Student: What is the target?

Tutor: The ferredoxin subunit of a non-heme iron oxygenase from Pseudomonadota. Its site is a largely acidic patch of loops, strands and short helices. All structures and binding changes here are computed, not measured.

Student: The target sequence is MADWVDLIAKSDLEPEDVTPVEHGGRRLAVYDAPDGVYVTLATCTHGGADLTDGYFDGHLIECPLHQGCFDIRDGKPLGAPVTRPLKTFEARVVDGRVQVRL

The starting binder, our first incumbent, has 77 residues: SIYERVFEAHLEDFIRELARRSKRPITEKKLRGMAAHVFRKLVAEMEERGKHYSFEELSAMFKDKLDEFIEEVLRRQ

Structure prediction before any mutation:
């Protein structure tokens, strides 16, 4: 049974961008998207690059190494070179804090 | 390759200019990722056109795209 995990204050997120957050030895990416917050693993499935160093706009995150793109809402790879989905987690904001179900 | 030389020729100036003007701190790794994004868009456009461009032409186009991108990033802040 997965419980909600407290990650970071909403106010500590990079506005309209992606913020790296480590929790329990995992590197997570927290996205401040137009419709709310999203959380994925921070590591690109193609080359191991840190997605928090990549370009973020809307719901698209671009890997900085080879420009593989993912939809942050469901982790779907959006074309070559990426073929494997990005792990996503359920996220919410409660009392100004970003919470996730790992 | 000529594309790699163009990228490297403009990277440091881009990093310095955006870091200087940004209201929020941006790590060097993030700045390099932004530059890579802009550069790959340029390359995709050039490959779509199918023409050969000189170093000087690519440099001018890349510089223009980087300048536009800087303004876009700043506008979001």
């Amino acid at each position: 049974m997965a419980d909600w995990v407290d990650l970071i204050a909403k106010s500590d997120l990079e506005p309209e961008d992606v913020t790296p957050v480590e929790h329990g030895g995992r590197r997570l990416a927290v996205y401040d998207a137009p419709d709310g917050v999203y959380v994925t693993l921070a590591t690109c499935t193609h080359g191991g690059a840190d997605l928090t160093d990549g370009y973020f706009d809307g719901h698209l995150i671009e890997c900085p190494l080879h420009q593989g793109c993912f939809d942050i809402r469901d982790g779907k790879p959006l074309g070559a070179p990426v073929t494997r989905p990005l792990k996503t987690f359920e996220a919410r904001v409660v009392d100004g804090r970003v919470q996730v179900r790992l | 390759s000529i594309y790699e030389r163009v990228f490297e020729a403009h990277l440091e100036d881009f990093i310095r200019e955006l870091a200087r003007r940004s209201k929020r701190p941006i790590t060097e790794k993030k700045l390099r990722g932004m530059a890579a994004h802009v550069f790959r868009k340029l390359v995709a456009e050039m490959e779509e056109r199918g023409k050969h461009y000189s170093f000087e032409e690519l440099s001018a186009m890349f510089k223009d795209k980087l300048d536009e991108f800087i303004e876009e990033v700043l506008r979001r802040q």

Take leucine in place of binder Gly33, which grazes target Asp53 and Pro64, and valine in place of His37, which meets target Tyr55 and hydrogen-bonds to Glu62. Both sit in helix 2. With only these differences, would predicted binding stay the same?

Tutor: No, it would decrease. No reliable pose emerges. Leucine may crowd the interface, and valine cannot make histidine's hydrogen bond.

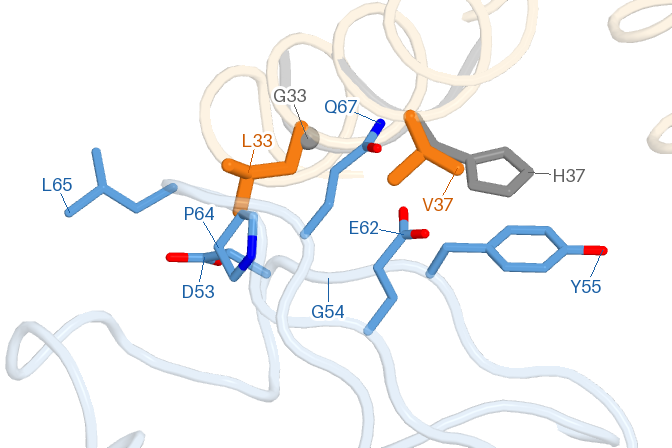
Leucine and valine in place of Gly33 and His37 (old side chains gray, new orange), near target Asp53, Tyr55 and Glu62 (blue). In every panel, a dashed line is a polar contact in that particular model; the text counts only contacts that most of the models share.

Student: How is predicted binding affected by phenylalanine in place of Leu18, without steady contacts in helix 1, and glycine in place of Ala36, which brushes target Pro64 and Gln67?

Tutor: It isn't, really. Both remain peripheral. Binder Arg76 loses its salt bridge to target Asp57, suggesting it is dispensable.

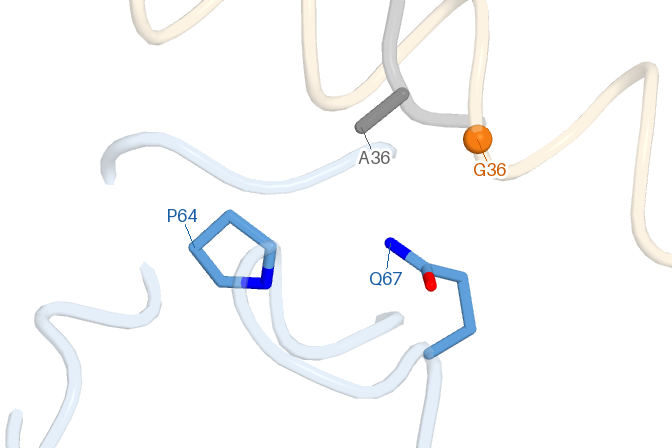
Glycine in place of Ala36, near target Pro64 and Gln67.

Student: Should serine in place of His37, Glu62's partner, and lysine in place of Arg76, Asp57's partner in helix 3, bind worse?

Tutor: Yes, worse in the prediction, with no dependable placement. Lysine preserves the charge, so I suspect serine, probably too short to reach Tyr55 and Glu62.

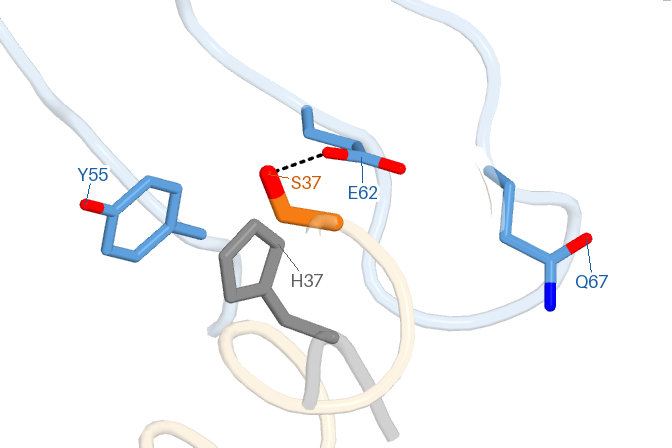
Serine in place of His37, near target Tyr55 and Glu62.

Student: The binder's loop residue Arg24 bridges to target Glu14 and touches Pro15; Phe69 in helix 3 contacts Tyr55. Would valine and isoleucine in their respective places bind better or worse?

Tutor: Worse, by prediction, and the pose is uncertain. Losing a charge and an aromatic ring together could explain it.

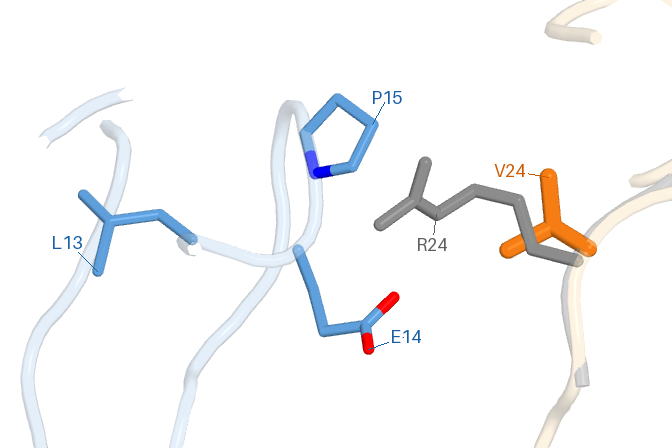
Valine in place of Arg24, near target Glu14 and Pro15.

Student: In binder helix 2, Lys29 pairs with target Asp53; Lys30 pairs with Asp17, touches Asp53 and hydrogen-bonds to Gly54's backbone; Arg40 rests on Gln67. Assess leucine, arginine and tyrosine in their respective places.

Tutor: Likely to lose affinity, with no convincing pose. Leucine cannot form a salt bridge, and arginine may fit Lys30's niche poorly.

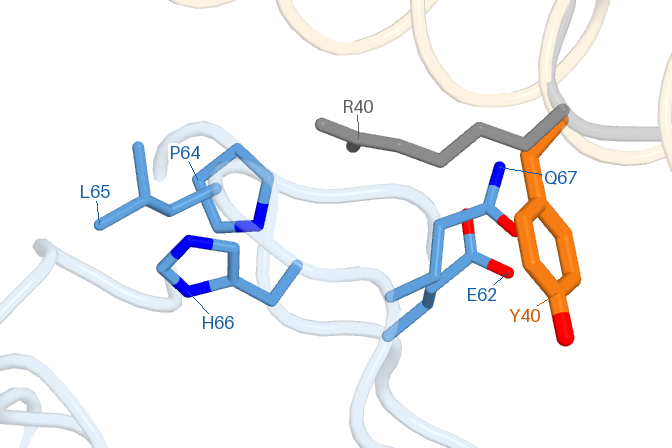
Tyrosine in place of Arg40, near target Pro64 and Gln67.

Student: Is tyrosine in place of Arg40, Gln67's neighbor, with histidine in place of Lys41, which lacks steady contacts, a predicted improvement?

Tutor: No, roughly equal. Tyrosine still lies against Gln67, so charge seems unnecessary there. His41 hydrogen-bonds to target Glu62, without net benefit.

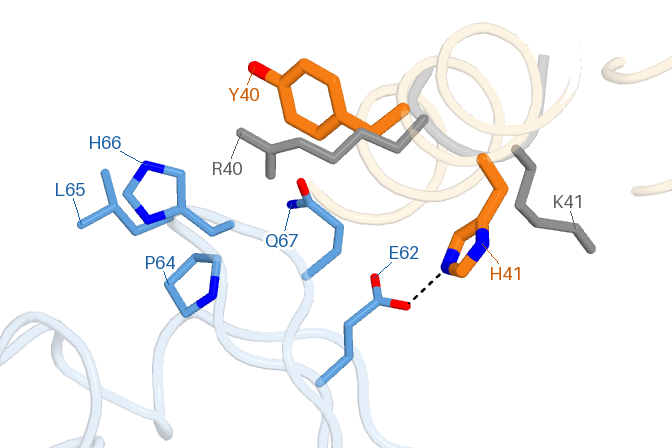
Tyrosine and histidine in place of Arg40 and Lys41, near target Glu62 and Gln67.

Student: With arginine in place of Ala36, isoleucine in place of Phe69 and tyrosine in place of Arg76, which respectively border Gln67, Tyr55 and Asp57, would predicted binding hold?

Tutor: No, it would decrease, leaving the placement unclear. Arginine may be too bulky here, though Ile69 also appeared in an earlier setback.

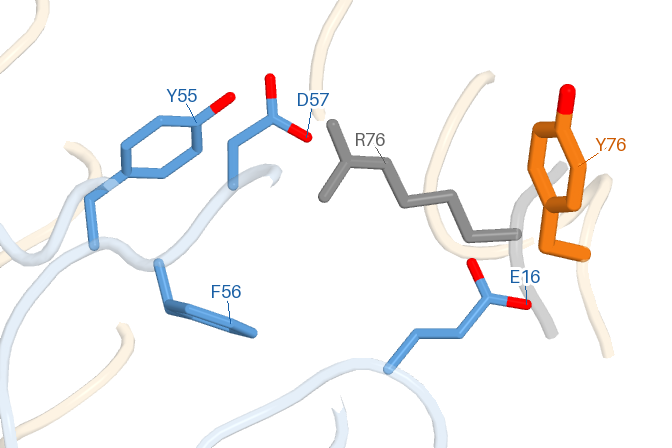
Tyrosine in place of Arg76, near target Asp57.

Student: How is modelled binding affected by arginine in place of Lys29, glycine in place of Ala36 and lysine in place of Arg76, beside Asp53, Gln67 and Asp57 respectively?

Tutor: Hardly at all. Gly36 makes no lasting contact, while both salt bridges survive. Either positive side chain apparently suits these aspartates.

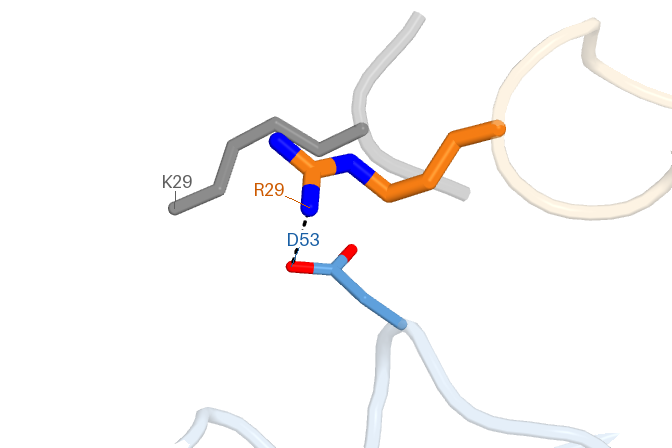
Arginine in place of Lys29, near target Asp53.

Student: Should glycine in place of Arg24, isoleucine in place of His37 and lysine in place of Arg76, partners of Glu14, Glu62 and Asp57, bind worse?

Tutor: No, the prediction is about the same. The binder shifts, and positions 24 and 76 disengage. Ile37 nestles against target Tyr55, Asp57, Leu60, Glu62 and Cys69, while binder Met34 reaches Tyr55. Hydrophobic packing may offset the lost polar contacts.

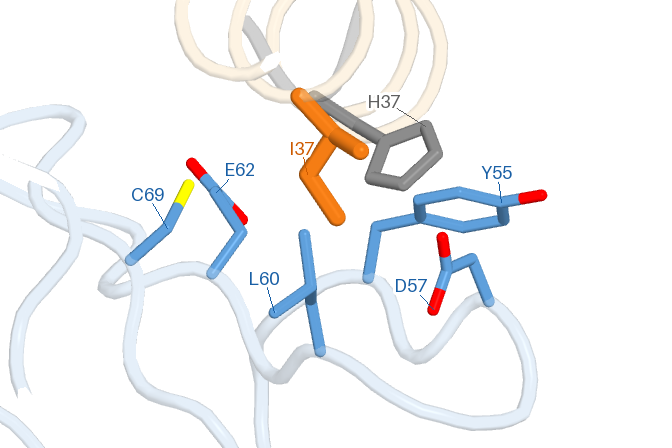
Isoleucine in place of His37, near target Tyr55, Leu60 and Cys69.

Student: Would arginine in place of His37, on Tyr55 and Glu62, and leucine in place of Arg40, on Gln67, bind better or worse?

Tutor: Worse, the model says, without a settled pose. Despite Glu62's opposite charge, arginine may be too long.

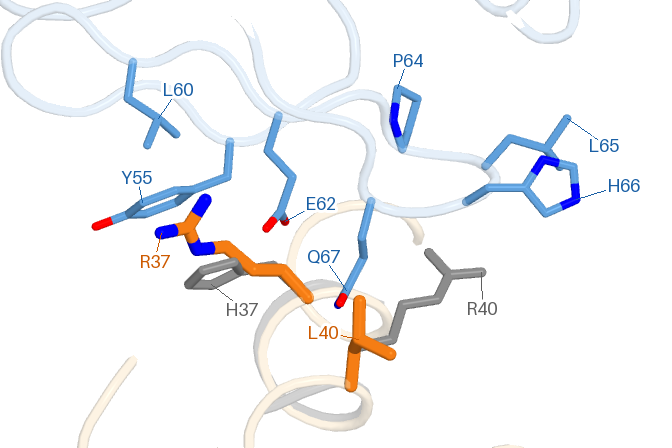
Arginine and leucine in place of His37 and Arg40, near target Glu62 and Gln67.

Student: Assess tyrosine in place of Arg40, arginine in place of Phe69 and alanine in place of Arg76, which contact Gln67, Tyr55 and Asp57.

Tutor: Affinity is expected to fall, and no clear pose forms. Tyr40 and losing Arg76's bridge were each tolerated before, so suspicion falls on a charge replacing Phe69's ring.

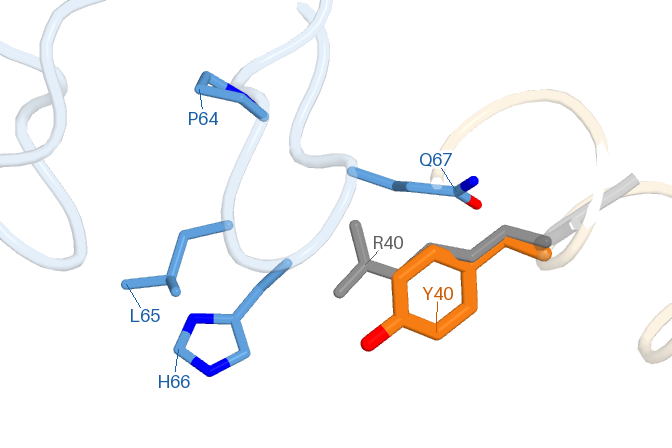
Tyrosine in place of Arg40, near target Gln67.

Student: Do tyrosine in place of Lys29, glutamate in place of Lys30 and phenylalanine in place of His37, partners of Asp53, Asp17 and Glu62, improve the prediction?

Tutor: No, a step backward, with no trustworthy pose. All three polar pairings become unlikely, and glutamate probably repels the aspartates.

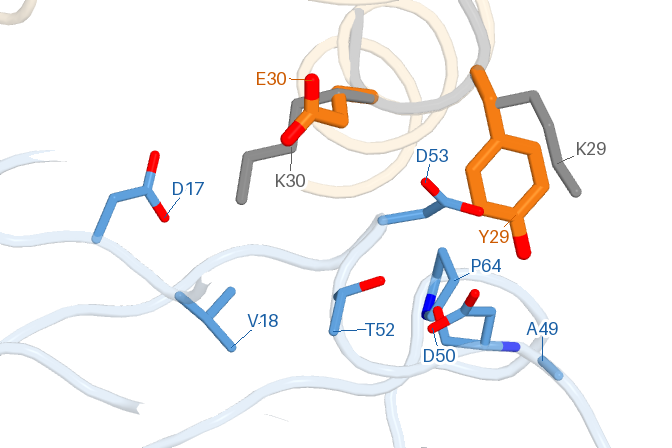
Tyrosine and glutamate in place of Lys29 and Lys30, near target Asp17 and Asp53.

Student: Binder Thr27, in the loop, grazes Asp53, which Lys29 and Lys30 also touch. With tyrosine in place of all three, would predicted binding stay unchanged?

Tutor: No, it would drop, and the pose is unresolved. Bulky neutral rings presumably complement this acidic patch poorly.

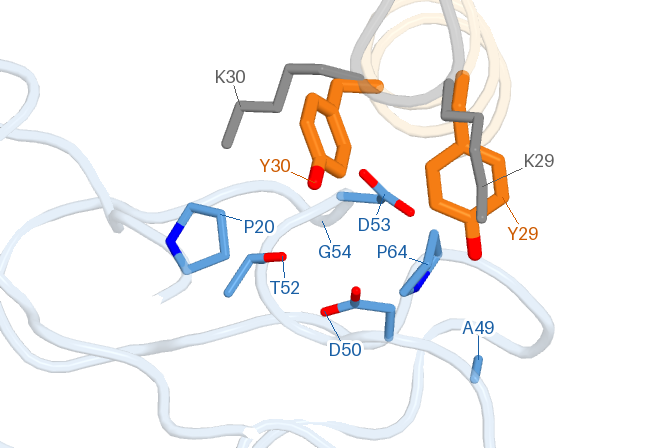
Tyrosines in place of Lys29 and Lys30, near target Asp53.

Student: How is predicted binding affected by histidine in place of Lys30, Asp17's partner, and tryptophan in place of His37, Glu62's?

Tutor: Negatively, with no firm placement. Histidine lacks lysine's reach and dependable charge, and tryptophan may be oversized.

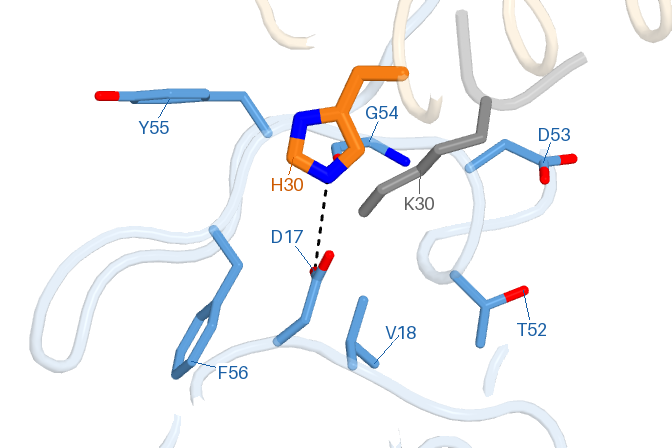
Histidine in place of Lys30, near target Asp17 and Gly54.

Student: Should glutamate in place of Lys30, leucine in place of Phe69 and valine in place of Arg76, which contact Asp17, Tyr55 and Asp57, bind worse?

Tutor: Yes, worse by prediction, and without a credible pose. Charge reversal beside Asp17 is a plausible cause, though it isn't isolated.

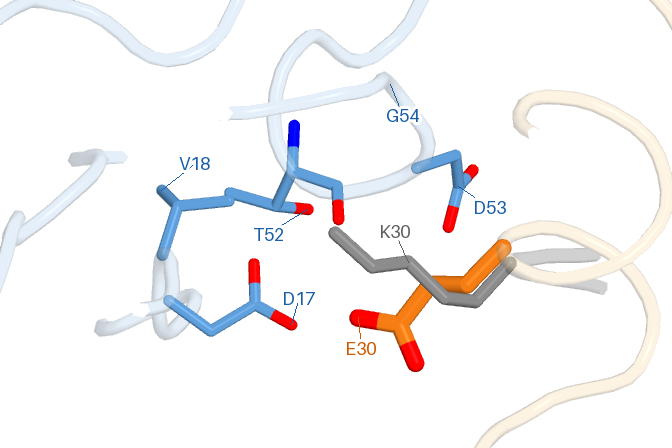
Glutamate in place of Lys30, near target Asp17 and Asp53.

Student: Would tyrosine in place of Lys29, on Asp53, and tryptophan in place of Phe69, on Tyr55, bind better or worse?

Tutor: Predicted worse, with the placement in doubt. Tyrosine forfeits a salt bridge, and tryptophan might disturb the binder's own packing.

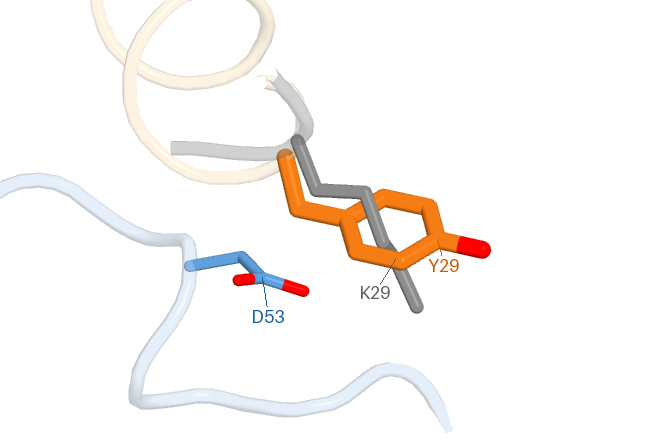
Tyrosine in place of Lys29, near target Asp53.

Student: Assess glutamine in place of Glu12, without steady contacts in helix 1, and tyrosine in place of Arg40, against Gln67.

Tutor: Likely to gain affinity, so this mutant becomes the incumbent. Tyr40 retains the Gln67 contact and Gln12 adds none, leaving the gain unexplained by contacts. Removing a negative charge might help near an acidic target.

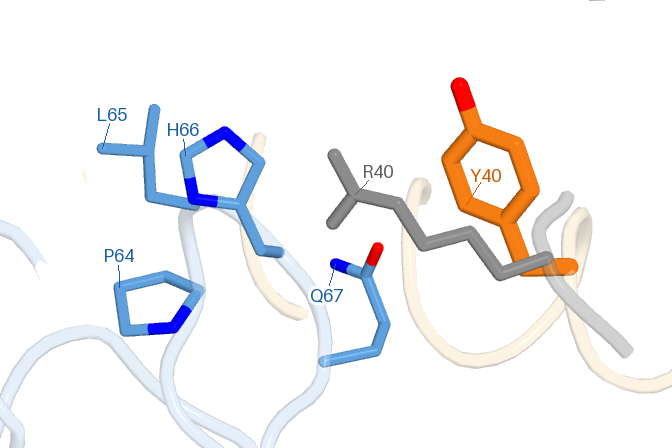
Tyrosine in place of Arg40, near target Gln67.

Student: Keeping those, take phenylalanine in place of Leu18, glycine in place of Ala36 and histidine in place of Phe39 in helix 2. Only Ala36 has even a faint contact, with Gln67. Is that a predicted improvement?

Tutor: Yes, a large one, making it the incumbent. Phe18 skims target Glu14 and Asp17, Gly36 skims Gln67, and His39 has no steady partner. The pose shifts: binder Arg21 engages target Pro15 and Glu16, while Arg24 leaves Pro15, Phe69 leaves Tyr55 and Arg76 leaves Asp57. The effect seems indirect. Phe18 with Gly36 was neutral earlier, but the background differed, so His39 cannot take sole credit.

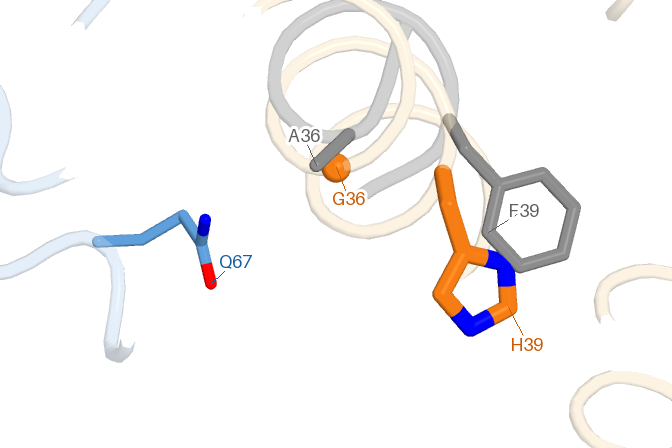
Glycine and histidine in place of Ala36 and Phe39, with target Gln67.

Student: Which design is best overall?

Tutor: That last mutant, predicted to bind far better than the start, with a confident interface. It carries Gln12, Phe18, Gly36, His39 and Tyr40: SIYERVFEAHLQDFIREFARRSKRPITEKKLRGMAGHVHYKLVAEMEERGKHYSFEELSAMFKDKLDEFIEEVLRRQ

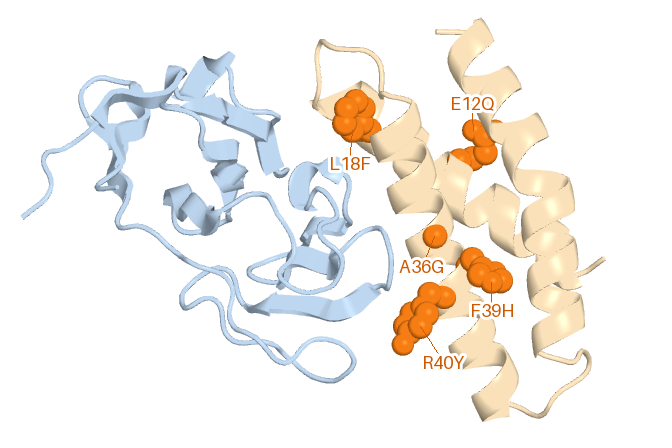
The final complex, target pale blue and binder pale orange, with changed side chains as orange spheres.

Student: What does this target want from a binder?

Tutor: The predictions favor positive side chains facing its acids: binder Arg21 and Lys30 at Asp17, Arg24 at Glu14, and lysine or arginine at position 29 by Asp53. Lys30 also hydrogen-bonds to the target backbone at Thr52 and Gly54, and every mutant replacing it fared worse.

Target Tyr55 takes packing from binder Phe14, Met34 and His37, which also bonds to Glu62; isoleucine was the only tolerated alternative at 37, in a shifted pose. Tyrosine suits position 40, against Gln67, and small residues suit 36.

The predictions argue against acids at 30, aromatics at 29, 30 or 37 larger or less polar than the originals, and replacing Phe69, which may support the fold. Since replacements always came in groups, these individual preferences remain inferences.